Tuning a nanobody against a DUF3791 protein from Lachnoanaerobaculum

A helix-borne tyrosine, offering both an aromatic face and hydrogen bonding, marked the binding site on the target, a DUF3791 domain-containing protein from Lachnoanaerobaculum. The binder was a 124-residue nanobody, numbered here sequentially along its chain. All structures and binding effects were computed, and none was measured.

Target sequence: MEREIIYDISVLEYVLFCIEGLAKKLGKDGREVYQILTEDSDILNSYIVPSYDVLHTQGKDYIIEDILDVMKKRGLTV

Starting nanobody: QVQLVESGGGLVQAGDSLRLACAASGIPSSINLIGWFRQAPGKEREYIARINTRGGSTYYADSVKGRYTISRDNAKNTAYLQMNSLKPEDTANYYCAAFSGYISGGRPGVSIYWGQGTQVTVSS

Modelled complex:
Amino acid sequence: MEREIIYDISVLEYVLFCIEGLAKKLGKDGREVYQILTEDSDILNSYIVPSYDVLHTQGKDYIIEDILDVMKKRGLTV
Amino acid sequence: QVQLVESGGGLVQAGDSLRLACAASGIPSSINLIGWFRQAPGKEREYIARINTRGGSTYYADSVKGRYTISRDNAKNTAYLQMNSLKPEDTANYYCAAFSGYISGGRPGVSIYWGQGTQVTVSS
Repeated sequence: MEREIIYDISVLEYVLFCIEGLAKKLGKDGREVYQILTEDSDILNSYIVPSYDVLHTQGKDYIIEDILDVMKKRGLTV
Repeated sequence: QVQLVESGGGLVQAGDSLRLACAASGIPSSINLIGWFRQAPGKEREYIARINTRGGSTYYADSVKGRYTISRDNAKNTAYLQMNSLKPEDTANYYCAAFSGYISGGRPGVSIYWGQGTQVTVSS
């Protein structure tokens, strides 16, 4: 499996936006949210990153509620 | 084990300068971006600056643009934040984070490594 370093600042900033929005909504630290999305699940890289093209133009509340729904569907208790 | 450690914080007077450092160990060579954040008591975390590790391009939030400069020393695995003309409203805990944006097996991915923070206090 090869890894290429691909820099796309818009995607990285979108990921940050999602993490900070979830942190505020859940009353958690951004590091804790990152752990939930990458260690307790794979939502960051299986959903959030791939959904950038579709979701990044939506409003903040829509994006955050959409991700919260995915977390619930995958059995995370937050 | 990846670790980021911030240093250089402290108590200074308005108008002073400080230089923060974000020292990294165990960081994979695939890091694409190093960023700085700050959080004042009772306020939301603010994304203030970042540098692209490939081309050196930078971003600054309007609140710090013109006063702060981000740079890096790849040989030391260290990013720096030079903060000039400091104001009391710059008082905050300052955090760094390292981002790896990559493609593996045709799938994009992002990894984030977080620092612990260093306090900056600017008195009038």

In the starting model, that tyrosine, target Y34, lay against binder I112 in CDR3 and W114 in the framework. Binder V110 rested on target L12, V15 and V49, framework F37 and Y47 covered target L16, and binder E44 and R45 formed salt bridges nearby. Each step altered the working design, the best found so far, and was compared with it.

The first step combined Y102V and I112M in CDR3 and was predicted to destabilize the complex severely. Binder Y102 had rested on target R3, and I112 had held target Y34 through packing and a backbone hydrogen bond. The variant had no reliable pose, so the damage could not be traced to either substitution.

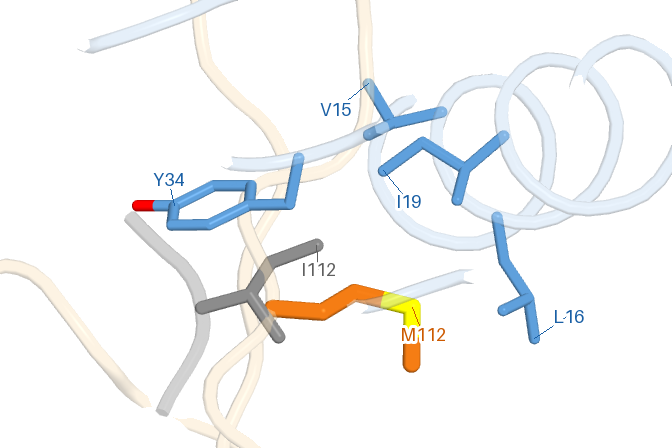
I112M, laid onto the earlier pose, is shown near target V15, L16, I19 and Y34, with the old side chain gray, the new one orange and target residues blue. The close-ups each come from a single predicted structure, whose polar contacts are dashed; the discussion ignores those that don't recur across predictions.

I103D, also in CDR3, brought a large predicted destabilization. The isoleucine had packed against target I6, whereas the aspartate variant could not be placed with confidence. A negative charge probably suited neither that hydrophobic partner nor the acidic target residues E4 and D8 nearby.

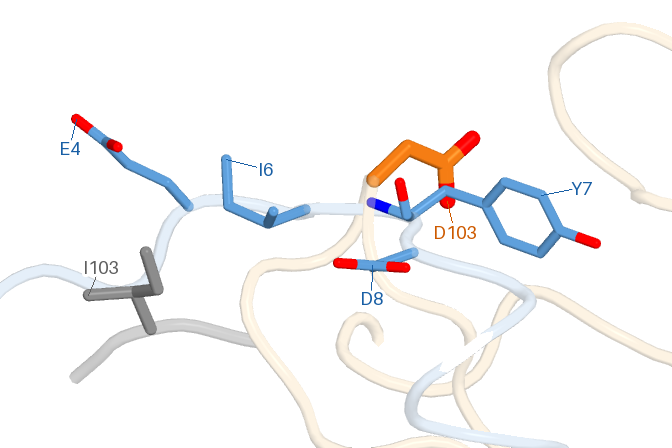
I103D is laid onto the earlier pose beside target E4, I6, Y7 and D8.

Together, R50Y in CDR2 and S104W in CDR3 were predicted to destabilize the complex. Binder R50 had grazed target E13, and the tyrosine packed on target L16 instead. At binder position 104, faint contact with target M1 and E2 became packing on M1 and R3. The added contacts did not explain the result, although losing a positive charge near E13 may have mattered.

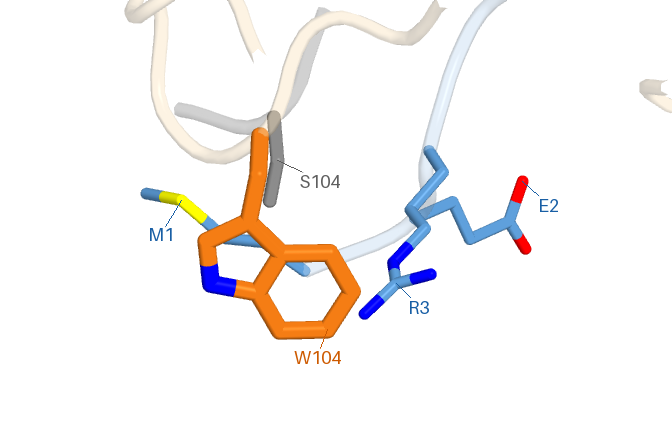
S104W is shown with target M1, E2 and R3.

The CDR1 substitution L33M was predicted to destabilize the complex greatly. Leucine had fitted against target I9 and L12, and with methionine no dependable pose emerged. Both are hydrophobic, so this patch may have needed the branched shape of leucine rather than a flexible, unbranched chain.

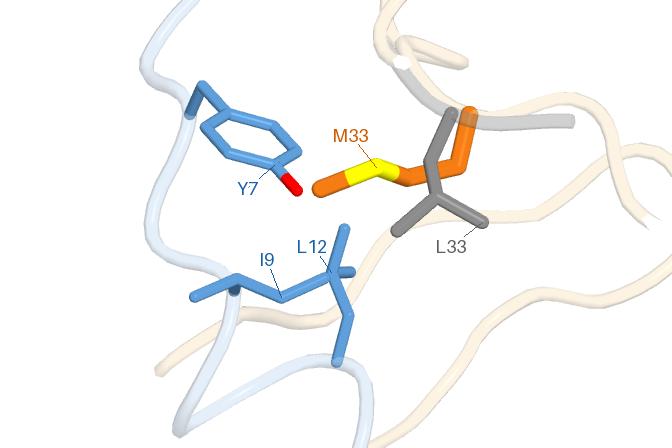
L33M is laid onto the earlier pose near target Y7, I9 and L12.

The next step paired F99L with P108R in CDR3 and was predicted to stabilize the complex. Binder F99 had only brushed target L12, but leucine settled against both L12 and L16. Binder P108 had packed on target V49, whereas arginine lay along V11 and formed salt bridges with D8 and D53. A better hydrophobic fit and complementary charge could each have helped, and both substitutions entered the working design.

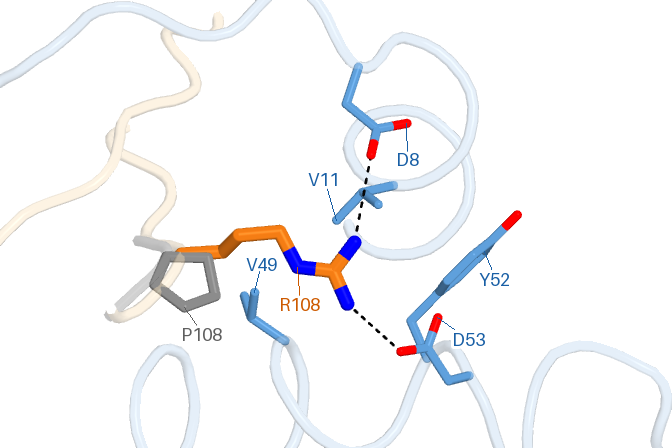
P108R is shown among target D8, V11, V49, Y52 and D53.

Destabilization was predicted for R107P in CDR3. The arginine had only skimmed target N45, S46 and P50, and proline made no lasting contact. Elsewhere, the backbone hydrogen bond between binder G101 and target I6 disappeared, suggesting that the constrained proline backbone had reshaped the loop.

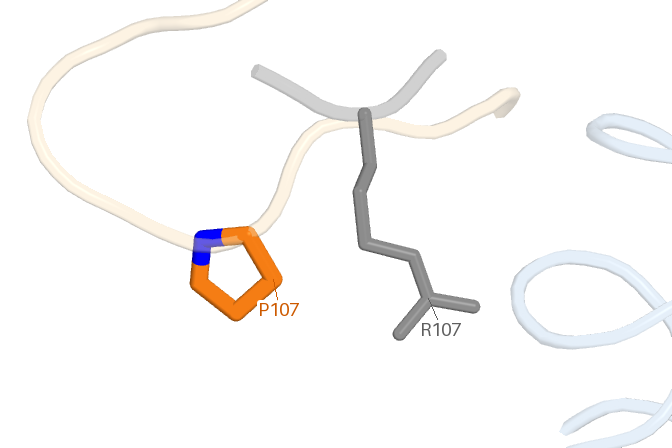
R107P is shown with the old binder laid onto the new pose and no target residue close enough to draw.

I112L left the predicted stability essentially unchanged. Like isoleucine, leucine packed against target Y34 and kept the backbone hydrogen bond to it, while other contacts showed both gains and losses. The position apparently accepted either isomer, and the working design kept I112.

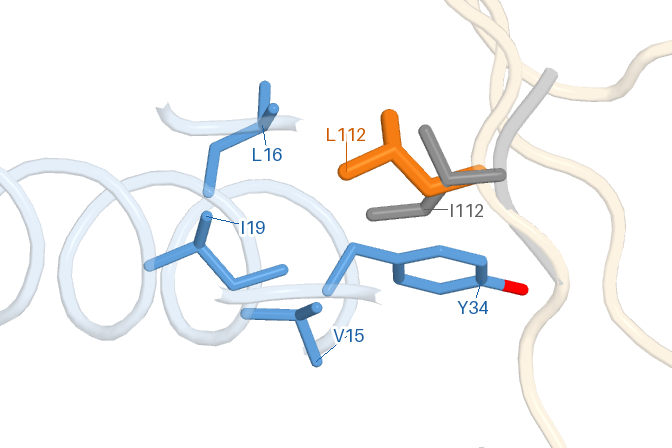
I112L is shown beside target V15, L16, I19 and Y34.

When I112L was combined with Y102K, the pair was predicted to destabilize the complex. Binder L112 again held target Y34. Binder Y102 had packed on target R3 and hydrogen-bonded to N45, whereas lysine formed a salt bridge with target E2. Since I112L alone had been neutral, the lysine was the likelier cause, and its new salt bridge was evidently no guarantee of improvement.

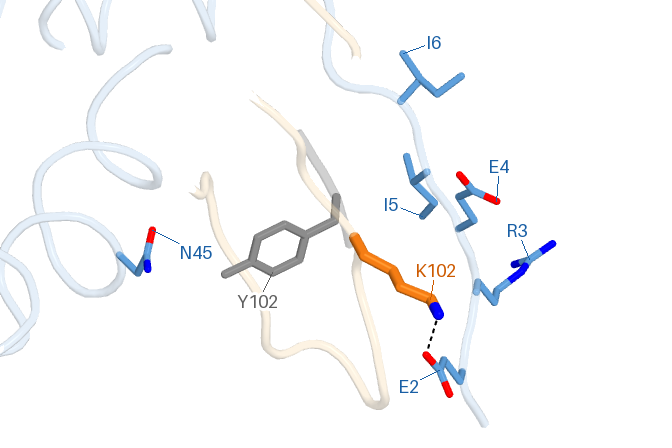
Y102K is shown near target E2, R3, E4, I5, I6 and N45.

I103Y made little predicted difference and was not retained. Tyrosine preserved the backbone hydrogen bond to target E4 and the packing on I6, and also reached target Y7. Set beside I103D, this suggested that the position needed a nonpolar surface but gained little from a larger one.

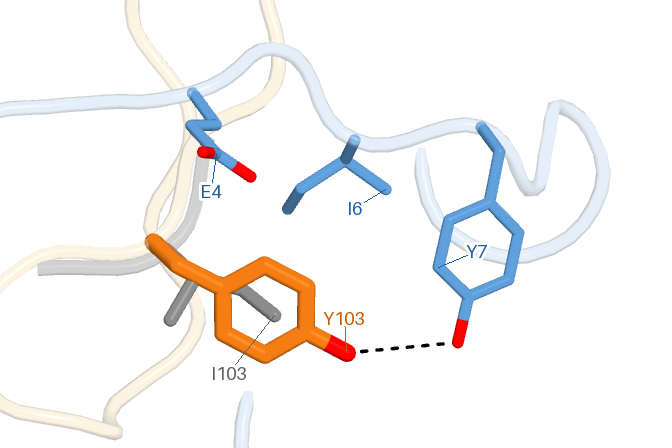
I103Y is shown with target E4, I6 and Y7.

N52I in CDR2, together with G101S in CDR3, was predicted to stabilize the complex. Binder N52 had packed on target I9, and isoleucine, a more natural partner for nonpolar side chains, contacted both I9 and Y7. Serine kept glycine's backbone hydrogen bond to target I6, added bonds to the backbones of I6 and D8, and packed on L12. Both were carried forward, though their separate contributions were unknown.

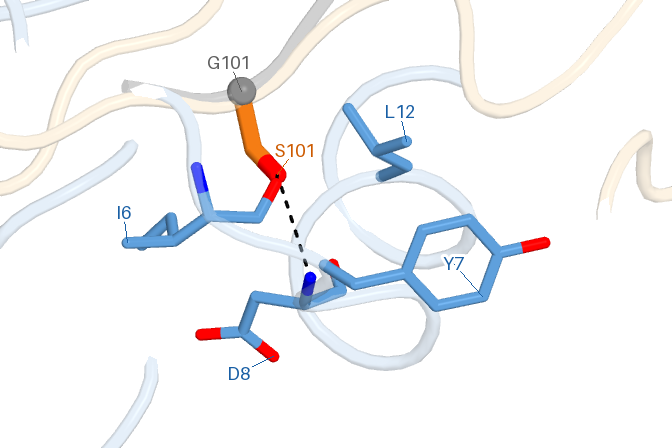
G101S is shown beside target I6, Y7, D8 and L12.

Reverting with S101G while adding S104R left the complex about as stable in the prediction. Glycine lost the hydrogen bonds and only grazed target L12, and the arginine gave up the packing of binder S104 on target R3. This hinted that binder I52 carried much of the previous gain, although S104R confounded the comparison. The working design kept both serines.

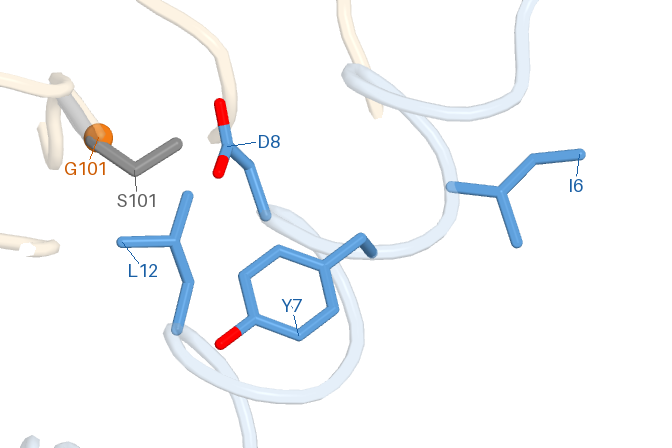
S101G is shown near target I6, Y7, D8 and L12.

At the same positions, S101D and S104G were predicted to destabilize the complex. Aspartate still touched target L12 but lost the hydrogen bonds to I6 and D8, while glycine no longer contacted target R3. Because glycine at binder position 101 had been tolerated without those bonds, repulsion from target D8 was a plausible explanation. A looser loop at binder G104 was another.

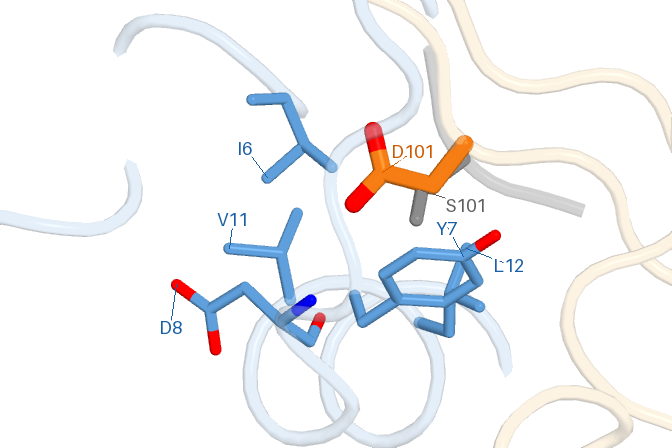
S101D is shown with target I6, Y7, D8, V11 and L12.

For L99M with G105D, both in CDR3, no appreciable change in stability was predicted, and neither was kept. Methionine retained leucine's packing on target L12 and L16 and extended to V15. Binder G105 had scarcely met target M1, and aspartate made no persistent contact. Position 99 of the binder seemed to accept either aliphatic chain.

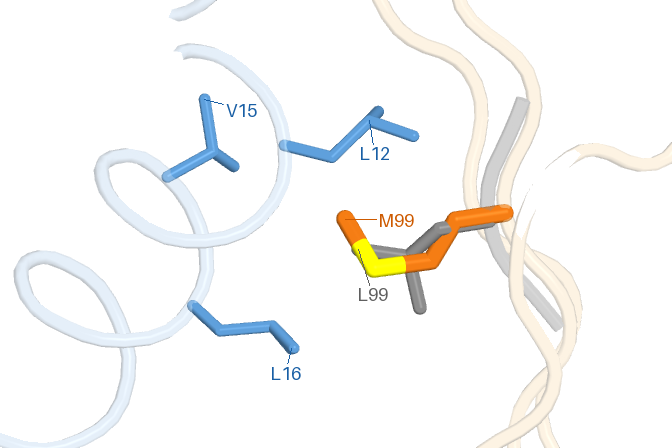
L99M is shown against target L12, V15 and L16.

R108W was predicted to destabilize the complex. In the working design, binder R108 packed on target I6 and formed salt bridges with D8 and D53, whereas tryptophan merely lay against D8. This single substitution suggested that bulk could not replace a positive charge beside these aspartates.

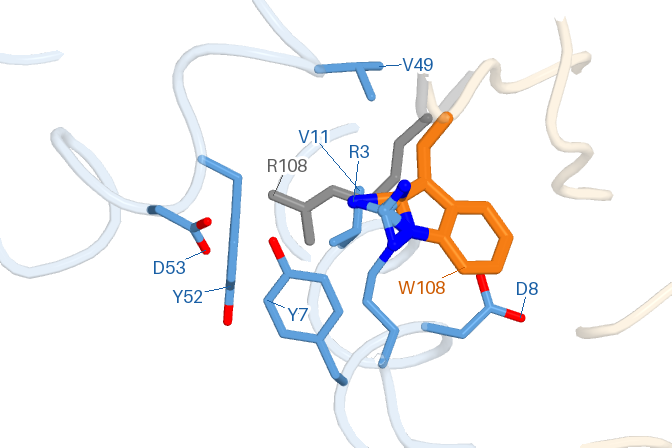
R108W is shown among target R3, Y7, D8, V11, V49, Y52 and D53.

The CDR3 pair S100G and R108Y was also predicted to destabilize the complex. Binder position 100 stayed in marginal contact with target L12. Tyrosine packed on target I6, D8, V11 and V49 and hydrogen-bonded to D8, but could not reproduce arginine's salt bridges. Lost charge again fitted the result, although the glycine may have contributed.

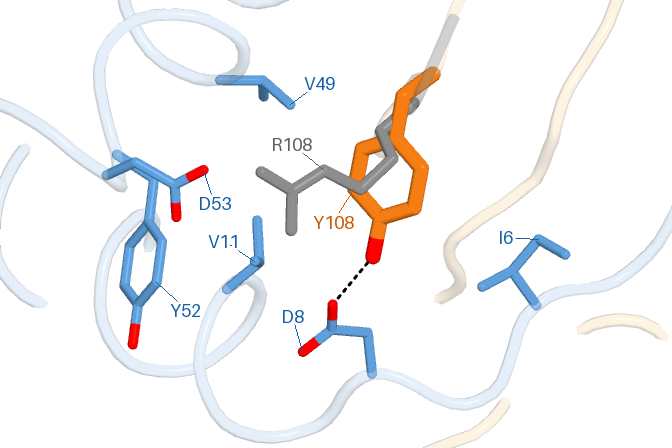
R108Y is shown with target I6, D8, V11, V49, Y52 and D53.

Combining R108H with V110T produced a large predicted destabilization. Histidine packed on target V49 and formed no salt bridge. Threonine kept the backbone hydrogen bond to target N45 but lost valine's packing on L12, V15 and V49. Threonine resembles valine in shape, so its hydroxyl in this hydrophobic patch probably compounded the loss of arginine.

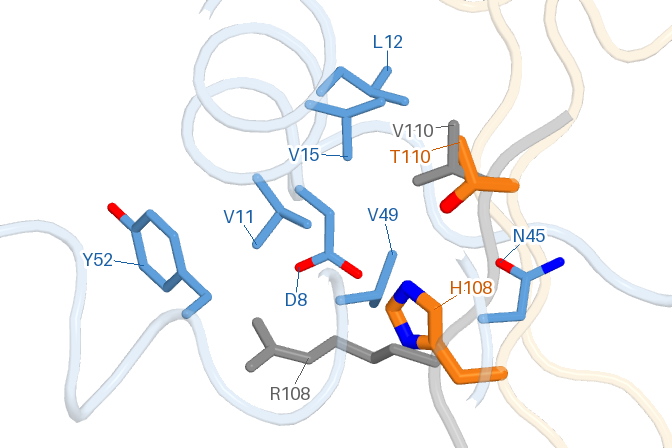
V110T and R108H are shown near target D8, V11, L12, V15, N45, V49 and Y52.

T53M in CDR2 and I112F in CDR3 were together predicted to destabilize the complex strongly. Binder T53 had grazed target Y7, and methionine found no stable partner. Phenylalanine kept isoleucine's contacts with target Y34 and reached L16 and I19, but binder W114 lost its packing on Y34. The larger ring may have crowded this corner, though T53M could not be excluded as a cause.

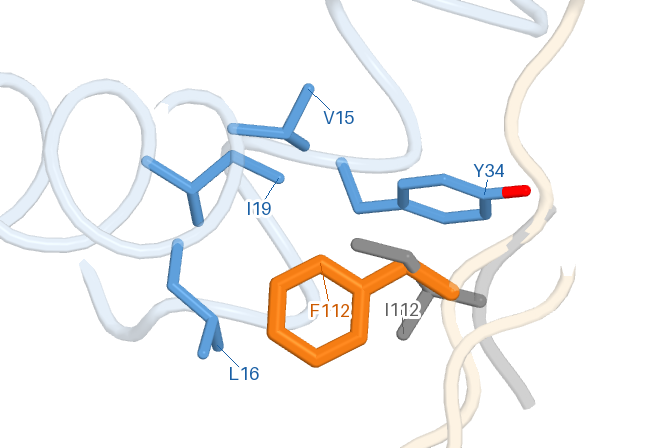
I112F is shown beside target V15, L16, I19 and Y34.

Y102S was predicted to stabilize the complex. Tyrosine had hydrogen-bonded to target R3 and N45 and packed on R3 and I5, while serine made no steady contact. Its neighbor, binder S101, however, gained packing and a hydrogen bond with target D8. The small polar residue may have let the loop settle in a way that tyrosine, lysine and perhaps valine did not. S102 joined the working design.

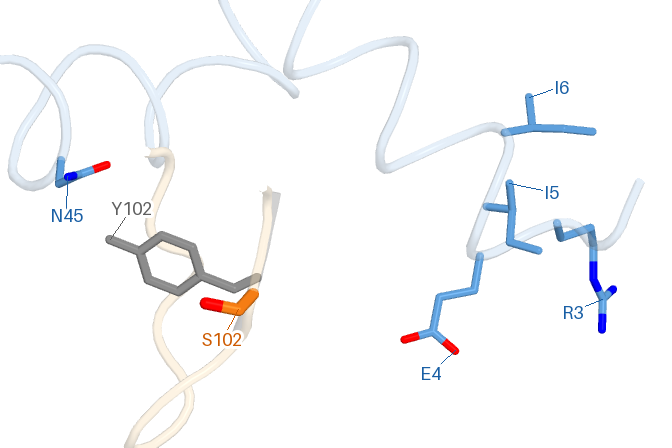
Y102S is shown near target R3, E4, I5, I6 and N45.

With S111N and I112M in CDR3, the complex was predicted to be greatly destabilized. Binder position 111 still only brushed target Y34, and methionine kept isoleucine's packing and backbone hydrogen bond there, though binder S101 lost its hold on target D8. The local contacts did not explain so large an effect. Both variants containing M112 had fared badly, but it was never tried alone.

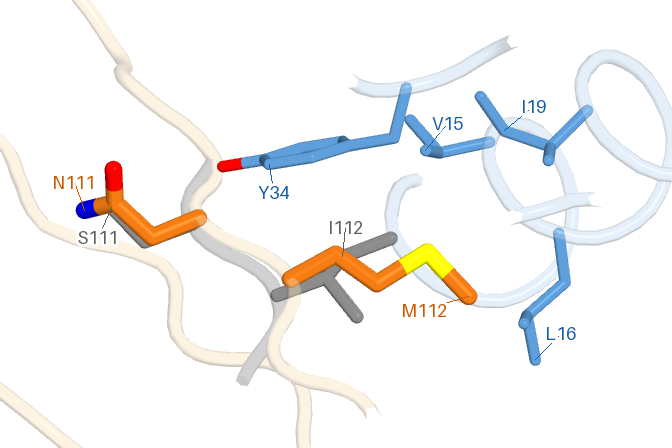
I112M and S111N are shown with target V15, L16, I19 and Y34.

The best design overall carried N52I, F99L, G101S, Y102S and P108R. It was predicted to form a far more stable complex than the starting nanobody, with a confidently modelled interface.

Final nanobody: QVQLVESGGGLVQAGDSLRLACAASGIPSSINLIGWFRQAPGKEREYIARIITRGGSTYYADSVKGRYTISRDNAKNTAYLQMNSLKPEDTANYYCAALSSSISGGRRGVSIYWGQGTQVTVSS

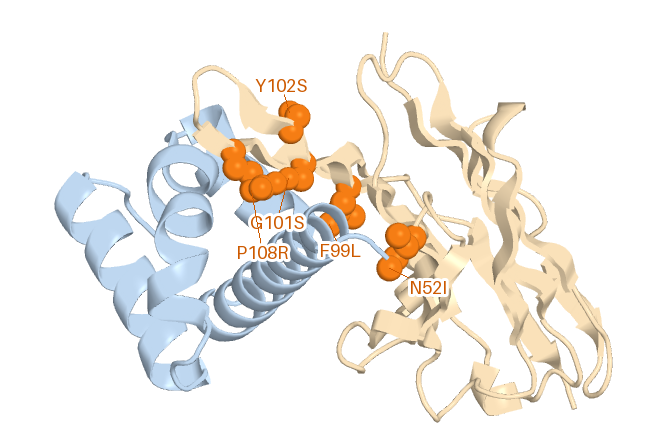
The whole final complex is shown with the target pale blue, the binder pale orange and the side chains that differ from the start as orange spheres.

The predictions favored a binder that covered the hydrophobic helical surface of target I9, L12, V15 and L16 with well-fitted aliphatic side chains: leucine at 33, isoleucine at 52, leucine or methionine at 99, and valine at 110. Target Y34 was best served by isoleucine or leucine at binder position 112, alongside W114. Near target D8 and D53, arginine at binder position 108 outperformed every alternative tried, and small uncharged residues suited 101 and 102. The unaltered framework completed the interface, with F37 and Y47 on target L16, and E44 and R45 paired with target K24 and E20.

The predictions disfavored aspartate at binder position 103, methionine at 33, proline at 107 and aromatic replacements for R108. Paired substitutions also cast doubt on aspartate at 101, lysine at 102, threonine at 110, and methionine or phenylalanine at 112. Extra side-chain contacts with the target's N-terminal residues brought no dependable benefit, and the modelled complex gained more from close fit and complementary charge along the helix.